# Designing a minibinder against S23 ribosomal protein

The target is S23 ribosomal protein.

Target sequence: MKRHNYKNLKIWSIGIEIVDMVFIMTEKFPKEEKFGLISQINRCSISIPSNIAEGSSRSDKSFSHFIDIALGSSFELETQMIIAFKRKDITQEELNNIEEKLAEFQKMTMSFQNKL

Starting binder: MSYAERARKFSEVLTELVEEGSDSDIKNVLELNRAFHELMANPPESLAELKKAFRAKAAELFPDTPKELRDEIEDALDEIFDDD

Co-folded model of the target and the binder:
């Protein structure tokens, strides 16, 4: 049985950075978005590091499954952020920044998953 | 195909819908995105049943969407859920 200390994993740290970026952005959204877009974005962003942390306590096969969920959440979040941009809730610069961080997460996490 | 691989392809489809869609379509894209990921997290036993459930949800969400766009969604869903 292998165990990973998730606090030492770069993919977890990037996931936490994504959460921080998302909450800073959604805090500024109009409150009309609160029970739709804001709620979905915030919950989805938290899922990313949460699934990495949960998977890290399990076998490598099970960990790979939780990583797959974290990756799925990252693509779900990417769509949500594009919608936020189209609704003018975030700027082009904000969209570019979160997309860059999401791409970094996705590439690094896929590489990590392949090595399990 | 893994959940992550299907999610990546699906996000490309939804991005196109957001680019081409009305404000009403964009709201429904958000719900379709949520529905897809909920189904993938707790899938039925067969891929055929998953595909059927998701097609039903998409039809519910986009009843007034132009045929061209609906056909694109259906083609993309076929590709995403193709087990070959």
């Amino acid at each position: 049985m292998k165990r990973h200390n998730y606090k030492n994993l770069k993919i977890w740290s990037i996931g936490i950075e994504i959460v921080d970026m998302v909450f800073i952005m959604t805090e500024k959204f109009p409150k009309e978005e609160k029970f739709g877009l804001i709620s979905q974005i915030n919950r989805c962003s938290i899922s990313i590091p949460s699934n990495i942390a949960e998977g890290s306590s399990r076998s490598d096969k099970s960990f790979s499954h939780f990583i797959d969920i974290a990756l799925g959440s990252s693509f779900e979040l990417e769509t949500q952020m594009i919608i936020a941009f189209k609704r003018k809730d975030i700027t082009q610069e904000e969209l570019n920044n979160i997309e860059e961080k999401l791409a970094e997460f996705q590439k690094m996490t896929m590489s990590f998953q392949n090595k399990l | 195909m893994s959940y992550a691989e299907r999610a990546r392809k699906f996000s490309e489809v939804l991005t196109e819908l957001v680019e081409e869609g009305s404000d009403s379509d964009i709201k429904n894209v958000l719900e379709l995105n949520r529905a897809f990921h909920e189904l993938m997290a707790n899938p039925p036993e067969s891929l055929a049943e998953l595909k059927k459930a998701f097609r039903a949800k998409a039809a519910e969400l986009f009843p007034d969407t132009p045929k061209e766009l609906r056909d694109e969604i259906e083609d993309a869903l076929d590709e995403i859920f193709d087990d070959d």

All structures and binding outcomes here come from computation, not from experiments.

## 1. Ala41Arg

Binder Ala41, on helix 2, has no steady contact with the target. With arginine there, predicted affinity is higher, and this mutant becomes the reference. Arg41 forms a salt bridge with target Glu76, and binder Tyr3 now also rests against target Asp68. The long, positive side chain probably helps by reaching an acid that alanine cannot.

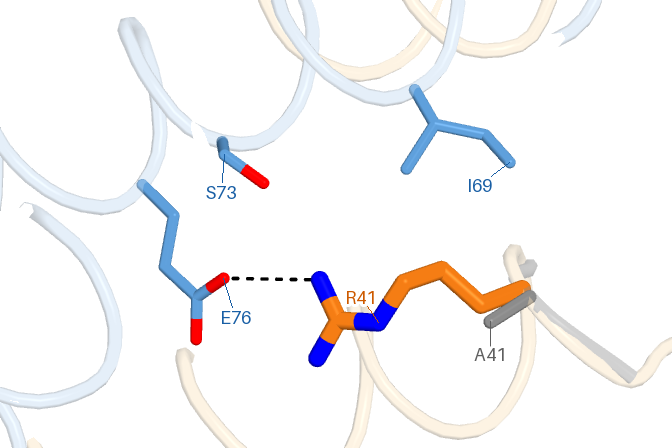
Ala41Arg near target Ile69, Ser73 and Glu76, with the old side chain gray, the new one orange and target residues blue. In every panel, a dashed line is a polar contact in that particular model; a bond that most other predictions lack is treated as absent in the text.

## 2. Tyr3Phe and Leu30Ile

On helix 1, Tyr3 lies against target Asp68, Ile69 and Gly72, with a backbone hydrogen bond to Asp68. On helix 2, Leu30 touches target Leu37, Gln40 and Ile83. Predicted affinity is much lower. No reliable bound structure emerges, so contacts cannot show whether the missing hydroxyl or the altered branching is responsible.

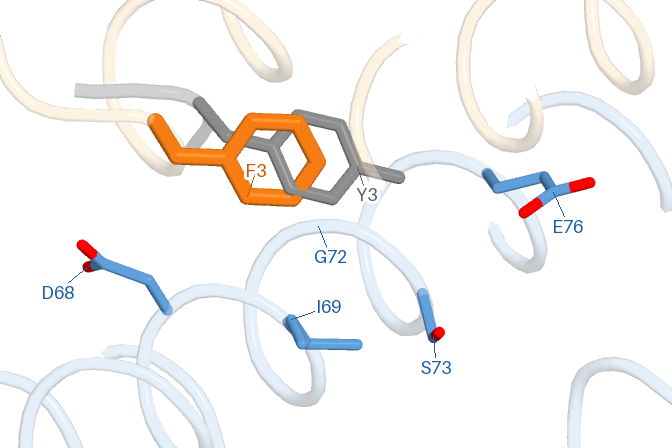
Tyr3Phe with target Asp68, Ile69 and Gly72.

## 3. Arg8Lys and Ser11His

Along helix 1, Arg8 rests on target Phe75, while Ser11 only grazes Phe75 and Thr79. The pair gives higher predicted affinity and is carried forward. Lys8 keeps its contact, and His11 packs against target Phe75 and Glu78 and hydrogen-bonds to Thr79. Better filling at position 11 is a plausible reason, though the substitutions are not separated.

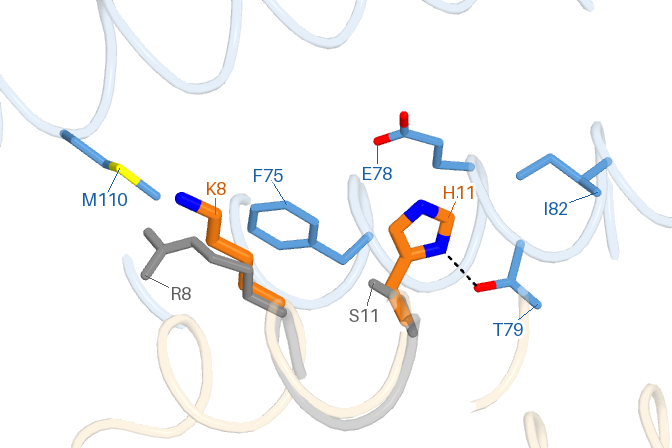
Ser11His and Arg8Lys beside target Phe75, Glu78 and Thr79.

## 4. Ser2Asn and Ala4Phe

Ser2, just before helix 1, hydrogen-bonds to target Asp68. So does the backbone of Ala4, which also touches target Leu71. This mutant has far lower predicted affinity. Asn2 touches Asp68 without the hydrogen bond, while Phe4 keeps alanine's contacts and adds target Phe75 and Met110. The lost bond or crowding by the ring may outweigh the extra packing.

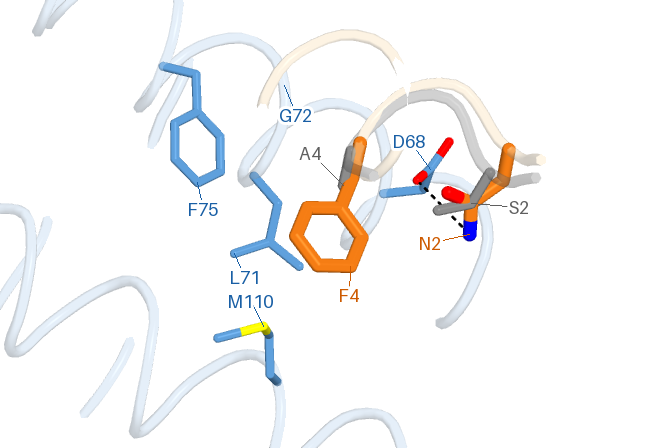
Ala4Phe and Ser2Asn with target Asp68, Leu71, Phe75 and Met110.

## 5. Val18Ile, Gly21Ala and Ile26Leu

Val18 on helix 1 meets target Lys86 through packing and a backbone hydrogen bond. Loop residue Gly21 brushes that lysine, and Ile26 on helix 2 touches it and target Arg87. Predicted affinity is higher, making this the new reference.

Ile18 spreads across target Ile82, Ile83 and Lys86, Leu26 keeps only the lysine, and Ala21 remains marginal. The backbone of binder Glu19 now bonds to Lys86, and binder Arg34 reaches target Gln40. Isoleucine's extra carbon may cover the hydrophobic patch better, but any of the substitutions could contribute.

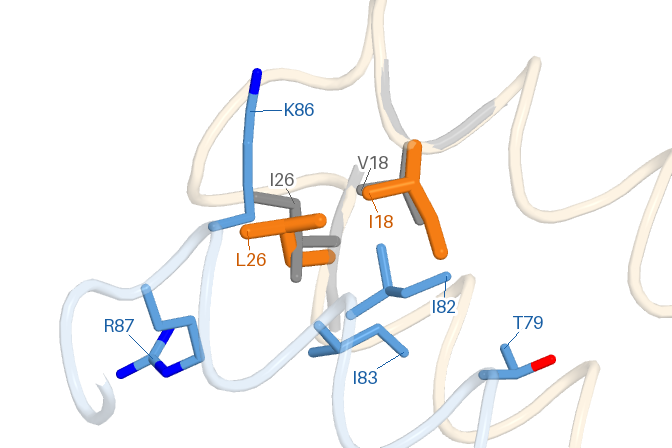
Val18Ile and Ile26Leu near target Ile82, Ile83, Lys86 and Arg87.

## 6. Lys8Trp and Leu26Gly

In the reference, Lys8 sits against target Phe75 and Leu26 against target Lys86. Replacing both leaves predicted affinity much lower, and the binder cannot be placed with confidence. Tryptophan may be too bulky, and glycine may loosen helix 2, but there are no contacts to check either idea against.

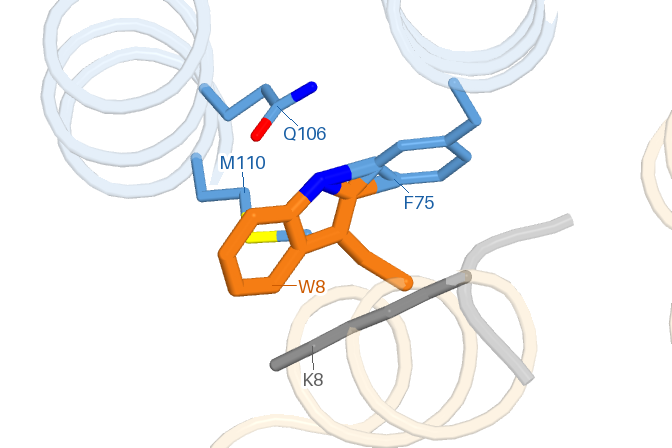
Lys8Trp with target Phe75, Gln106 and Met110.

## 7. Ala7Ile, Arg34Thr and His37Arg

Ala7 on helix 1 touches target Phe75, while Arg34 and His37 on helix 2 touch target Gln40 and Glu76, respectively. The result is far lower predicted affinity. The modelled complex is too uncertain to explain it, although β-branched isoleucine and threonine generally suit helices less well than the residues they replace.

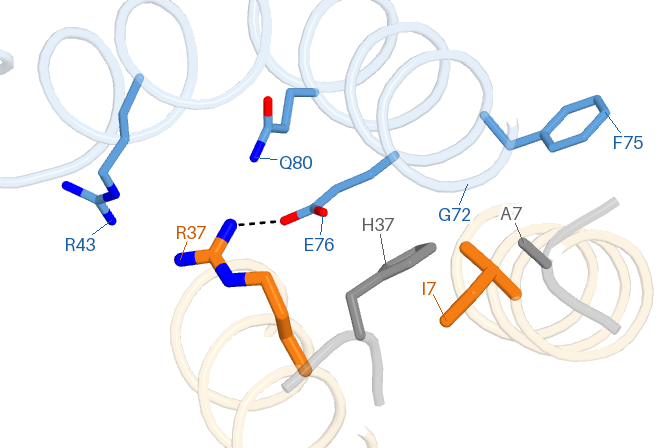
His37Arg and Ala7Ile near target Arg43, Phe75 and Glu76.

## 8. Arg34Gly and His37Arg

Arg34 starts against target Gln40, and His37 against target Glu76. Predicted affinity comes out much lower. Gly34 makes no steady contact. Arg37 forms a salt bridge with Glu76, but sits near the like charge of target Arg43, and binder Arg41 loses its own bridge. The mutant seems merely to swap bridges while adding repulsion and a helix-weakening glycine.

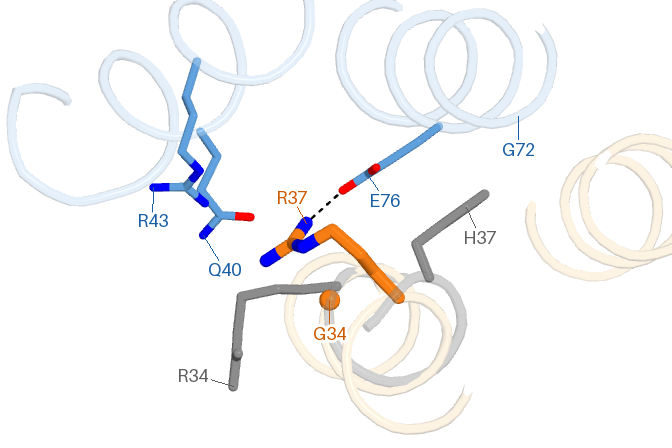
His37Arg and Arg34Gly with target Gln40, Arg43 and Glu76.

## 9. Tyr3Arg and Ala4Val

Tyr3 covers target Asp68, Ile69 and Gly72, Ala4 touches target Leu71, and both bond to Asp68 through their backbones. Predicted affinity is lower for this pair. Arg3 only skims the surface, Val4 touches Asp68 and Leu71, and binder positions 2 to 4 lose their hydrogen bonds to Asp68. New contacts from Leu26 to target Arg87 and from Lys27 to target Phe35 apparently cannot replace that anchor.

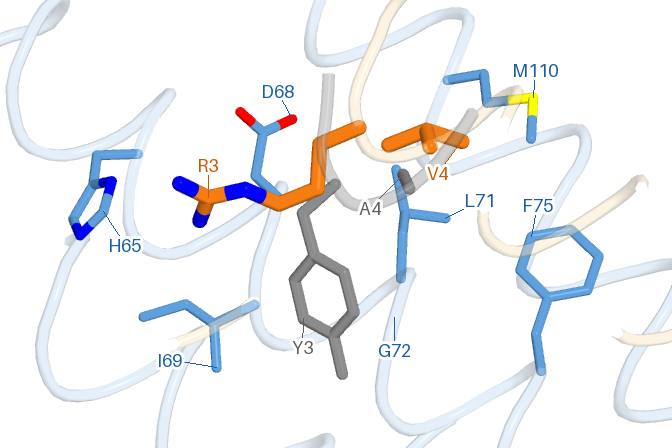
Ala4Val and Tyr3Arg beside target His65, Asp68, Ile69 and Leu71.

## 10. His11Tyr and Arg41Ala

His11 contacts target Phe75, Glu78 and Thr79, and Arg41 pairs with target Glu76. Together the substitutions lower predicted affinity. Tyr11 extends to target Ile82 and hydrogen-bonds to Glu78 instead of Thr79, while the salt bridge and binder Arg34's contact disappear. Since Arg41 helps on its own in mutant 1, its removal is the likelier cause.

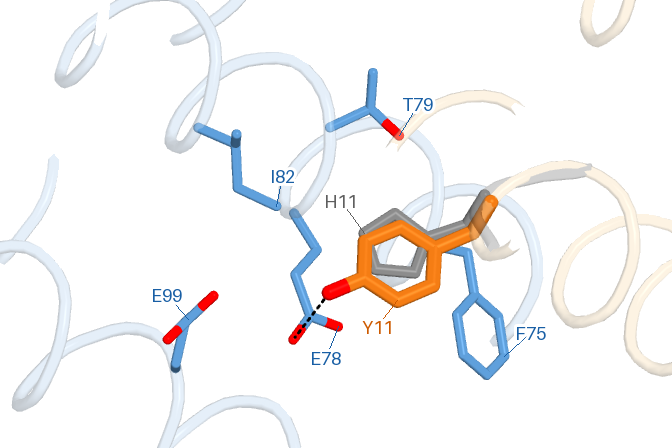
His11Tyr with target Phe75, Glu78, Thr79 and Ile82.

## 11. Ala7Met and Ile18Met

Ala7 faces target Phe75, and Ile18 covers target Ile82, Ile83 and Lys86. With methionine at both, predicted affinity is lower. Their packing survives, Met7 adds target Gly72, and contacts appear elsewhere with target Phe35, Ile83 and Met110. However, binder Ser2 and Tyr3 lose their bonds to target Asp68, and Tyr3 leaves target Ile69. The longer side chains may displace the start of helix 1.

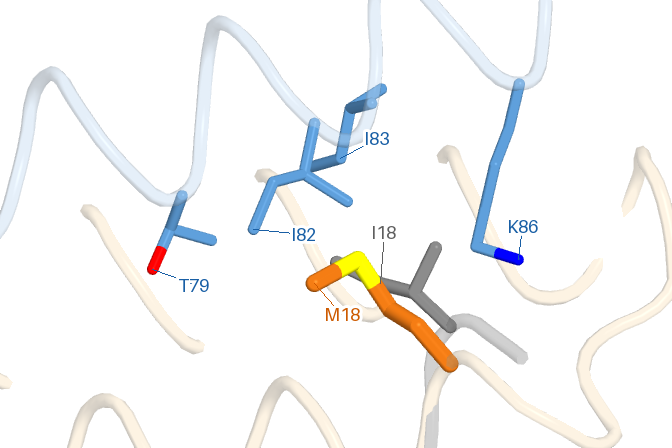
Ile18Met near target Ile82, Ile83 and Lys86.

## 12. Glu19Gln, Leu26Glu and Leu30Asp

Leu26 and the backbone of Glu19 engage target Lys86, while Leu30 nestles among target Leu37, Gln40 and Ile83. This combination has much lower predicted affinity. Gln19 loses its contact, Glu26 touches Lys86 without a salt bridge, and Asp30 retains only Ile83. Putting a short, charged side chain on a largely hydrophobic patch is probably costly.

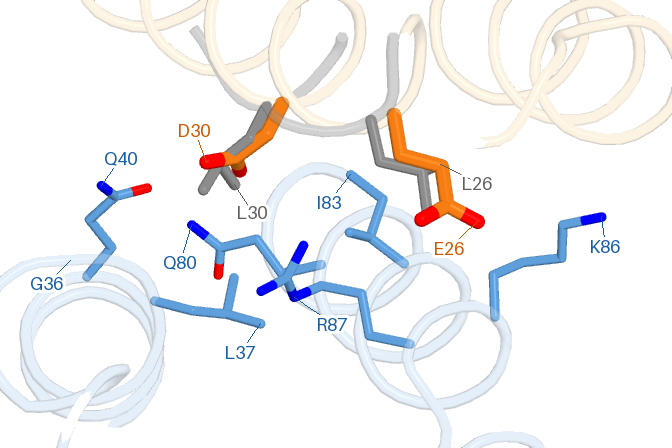
Leu30Asp and Leu26Glu with target Leu37, Gln40, Ile83 and Lys86.

## 13. Lys8Asn and Leu26Gly

Lys8 leans on target Phe75, and Leu26 on target Lys86. Predicted affinity ends up lower than the reference's. Asn8 still reaches Phe75, but Gly26 only grazes target Ile83. Binder Val29 gains contact with Ile83, while binder Glu19 and Arg34 lose their contacts. Removing leucine plausibly costs both packing and helix stability. Mutant 6 differs only at position 8, so in this background tryptophan does more harm than asparagine.

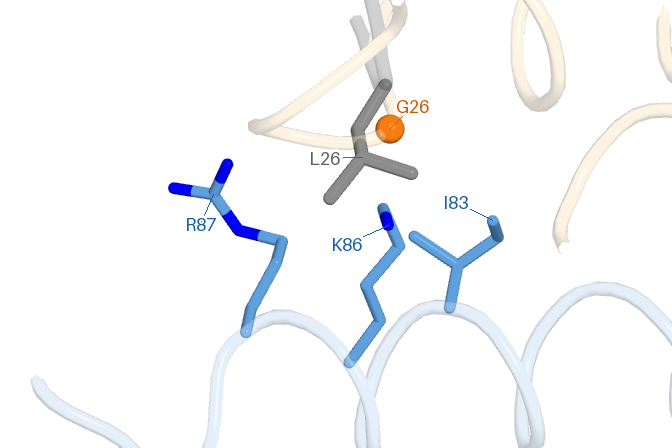
Leu26Gly beside target Ile83, Lys86 and Arg87.

## 14. Tyr3Phe

This substitution removes only the hydroxyl of Tyr3, which lies over target Asp68, Ile69 and Gly72. That is enough to lower predicted affinity. Phe3 touches only Asp68, the hydrogen bonds from binder positions 2 to 4 vanish, and helix 2 gains packing at target Gly72 and Glu76 but loses Gln40. The hydroxyl may help seat the helix, though no hydrogen bond of its own is seen. The larger drop in mutant 2 suggests that Leu30Ile adds a further penalty.

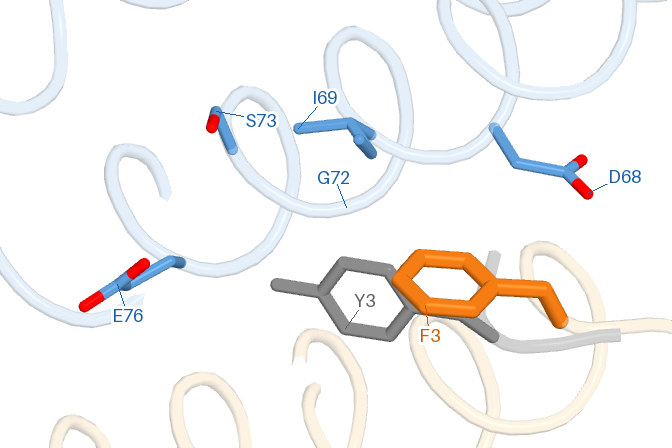
Tyr3Phe near target Asp68, Ile69, Gly72 and Ser73.

## 15. Phe54Met and Pro63Lys

Neither Phe54 on helix 3 nor Pro63 in a loop has a steady target contact. Predicted affinity is higher, and both substitutions join the reference. The new residues also stay off the target, and binder Arg34 loses its contact with target Gln40, so the contacts do not explain the gain. An effect on the binder's own fold is possible.

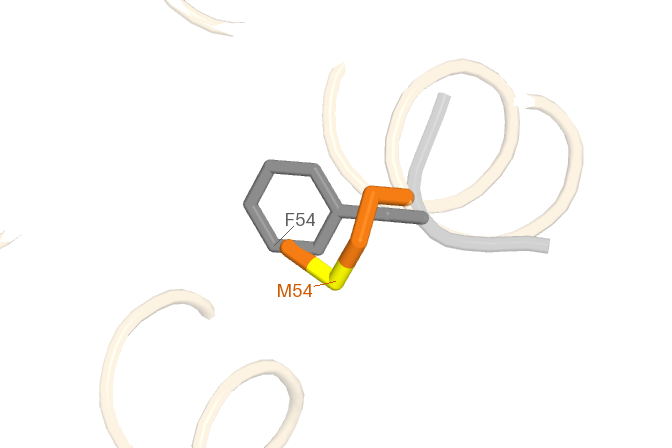
Phe54Met, with no target residue close enough to draw.

## 16. Ala7Val and His11Thr

Both Ala7 and His11 touch target Phe75, and His11 also contacts target Glu78 and Thr79. Predicted affinity is essentially unchanged, so the reference stays. Val7 and Thr11 preserve the packing but not the hydrogen bond to Thr79. Binder Ser2 and Tyr3 lose their bonds to target Asp68, while binder His37 gains packing against target Gly72 and Phe75 and a hydrogen bond to Gly72's backbone. These changes may roughly cancel.

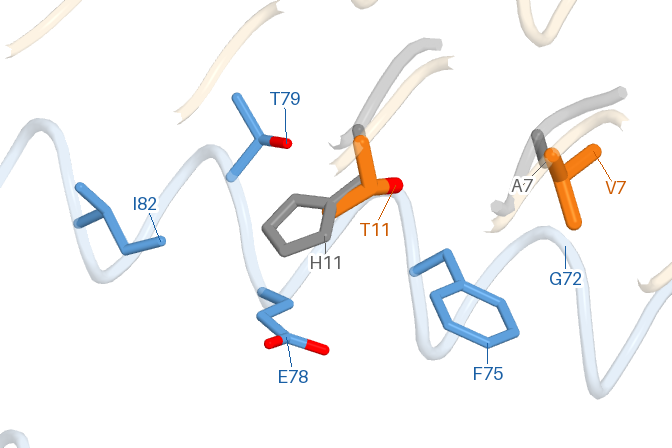
His11Thr and Ala7Val with target Gly72, Phe75, Glu78 and Thr79.

## The best design and what the target wants

Mutant 15 is the best design, with far higher predicted affinity than the start. It carries Arg8Lys, Ser11His, Val18Ile, Gly21Ala, Ile26Leu, Ala41Arg, Phe54Met and Pro63Lys.

Final binder: MSYAERAKKFHEVLTELIEEASDSDLKNVLELNRAFHELMRNPPESLAELKKAMRAKAAELFKDTPKELRDEIEDALDEIFDDD

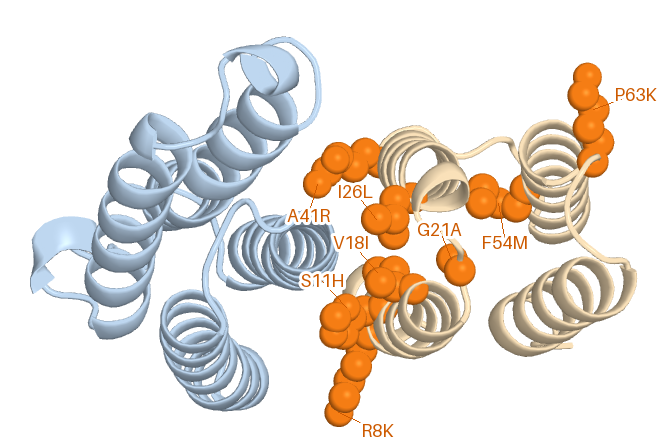
The final complex, with the target pale blue, the binder pale orange and side chains that differ from the start as orange spheres.

At the start of binder helix 1, the predictions favor Ser2, Tyr3 and a small Ala4, hydrogen-bonded to target Asp68. Further along, they favor a compact residue at 7, lysine at 8 and histidine at 11 around target Phe75, although Val7 with Thr11 does about as well. Aliphatic Ile18 suits target Ile82, Ile83 and Lys86.

On helix 2, they favor Leu26 against target Lys86 and Leu30 on the patch formed by target Leu37, Gln40 and Ile83. Binder Asn33, never varied, and His37 engage target Glu76, and a long, positive Arg41 pairing with that acid is the one gain shown in isolation.

The predictions argue against removing Tyr3's hydroxyl. Less certainly, because these substitutions come in combinations, they also disfavor large residues at 4 and 7, tryptophan at 8, glycine in helix 2, acids at 26 and 30, and arginine at 37 near target Arg43.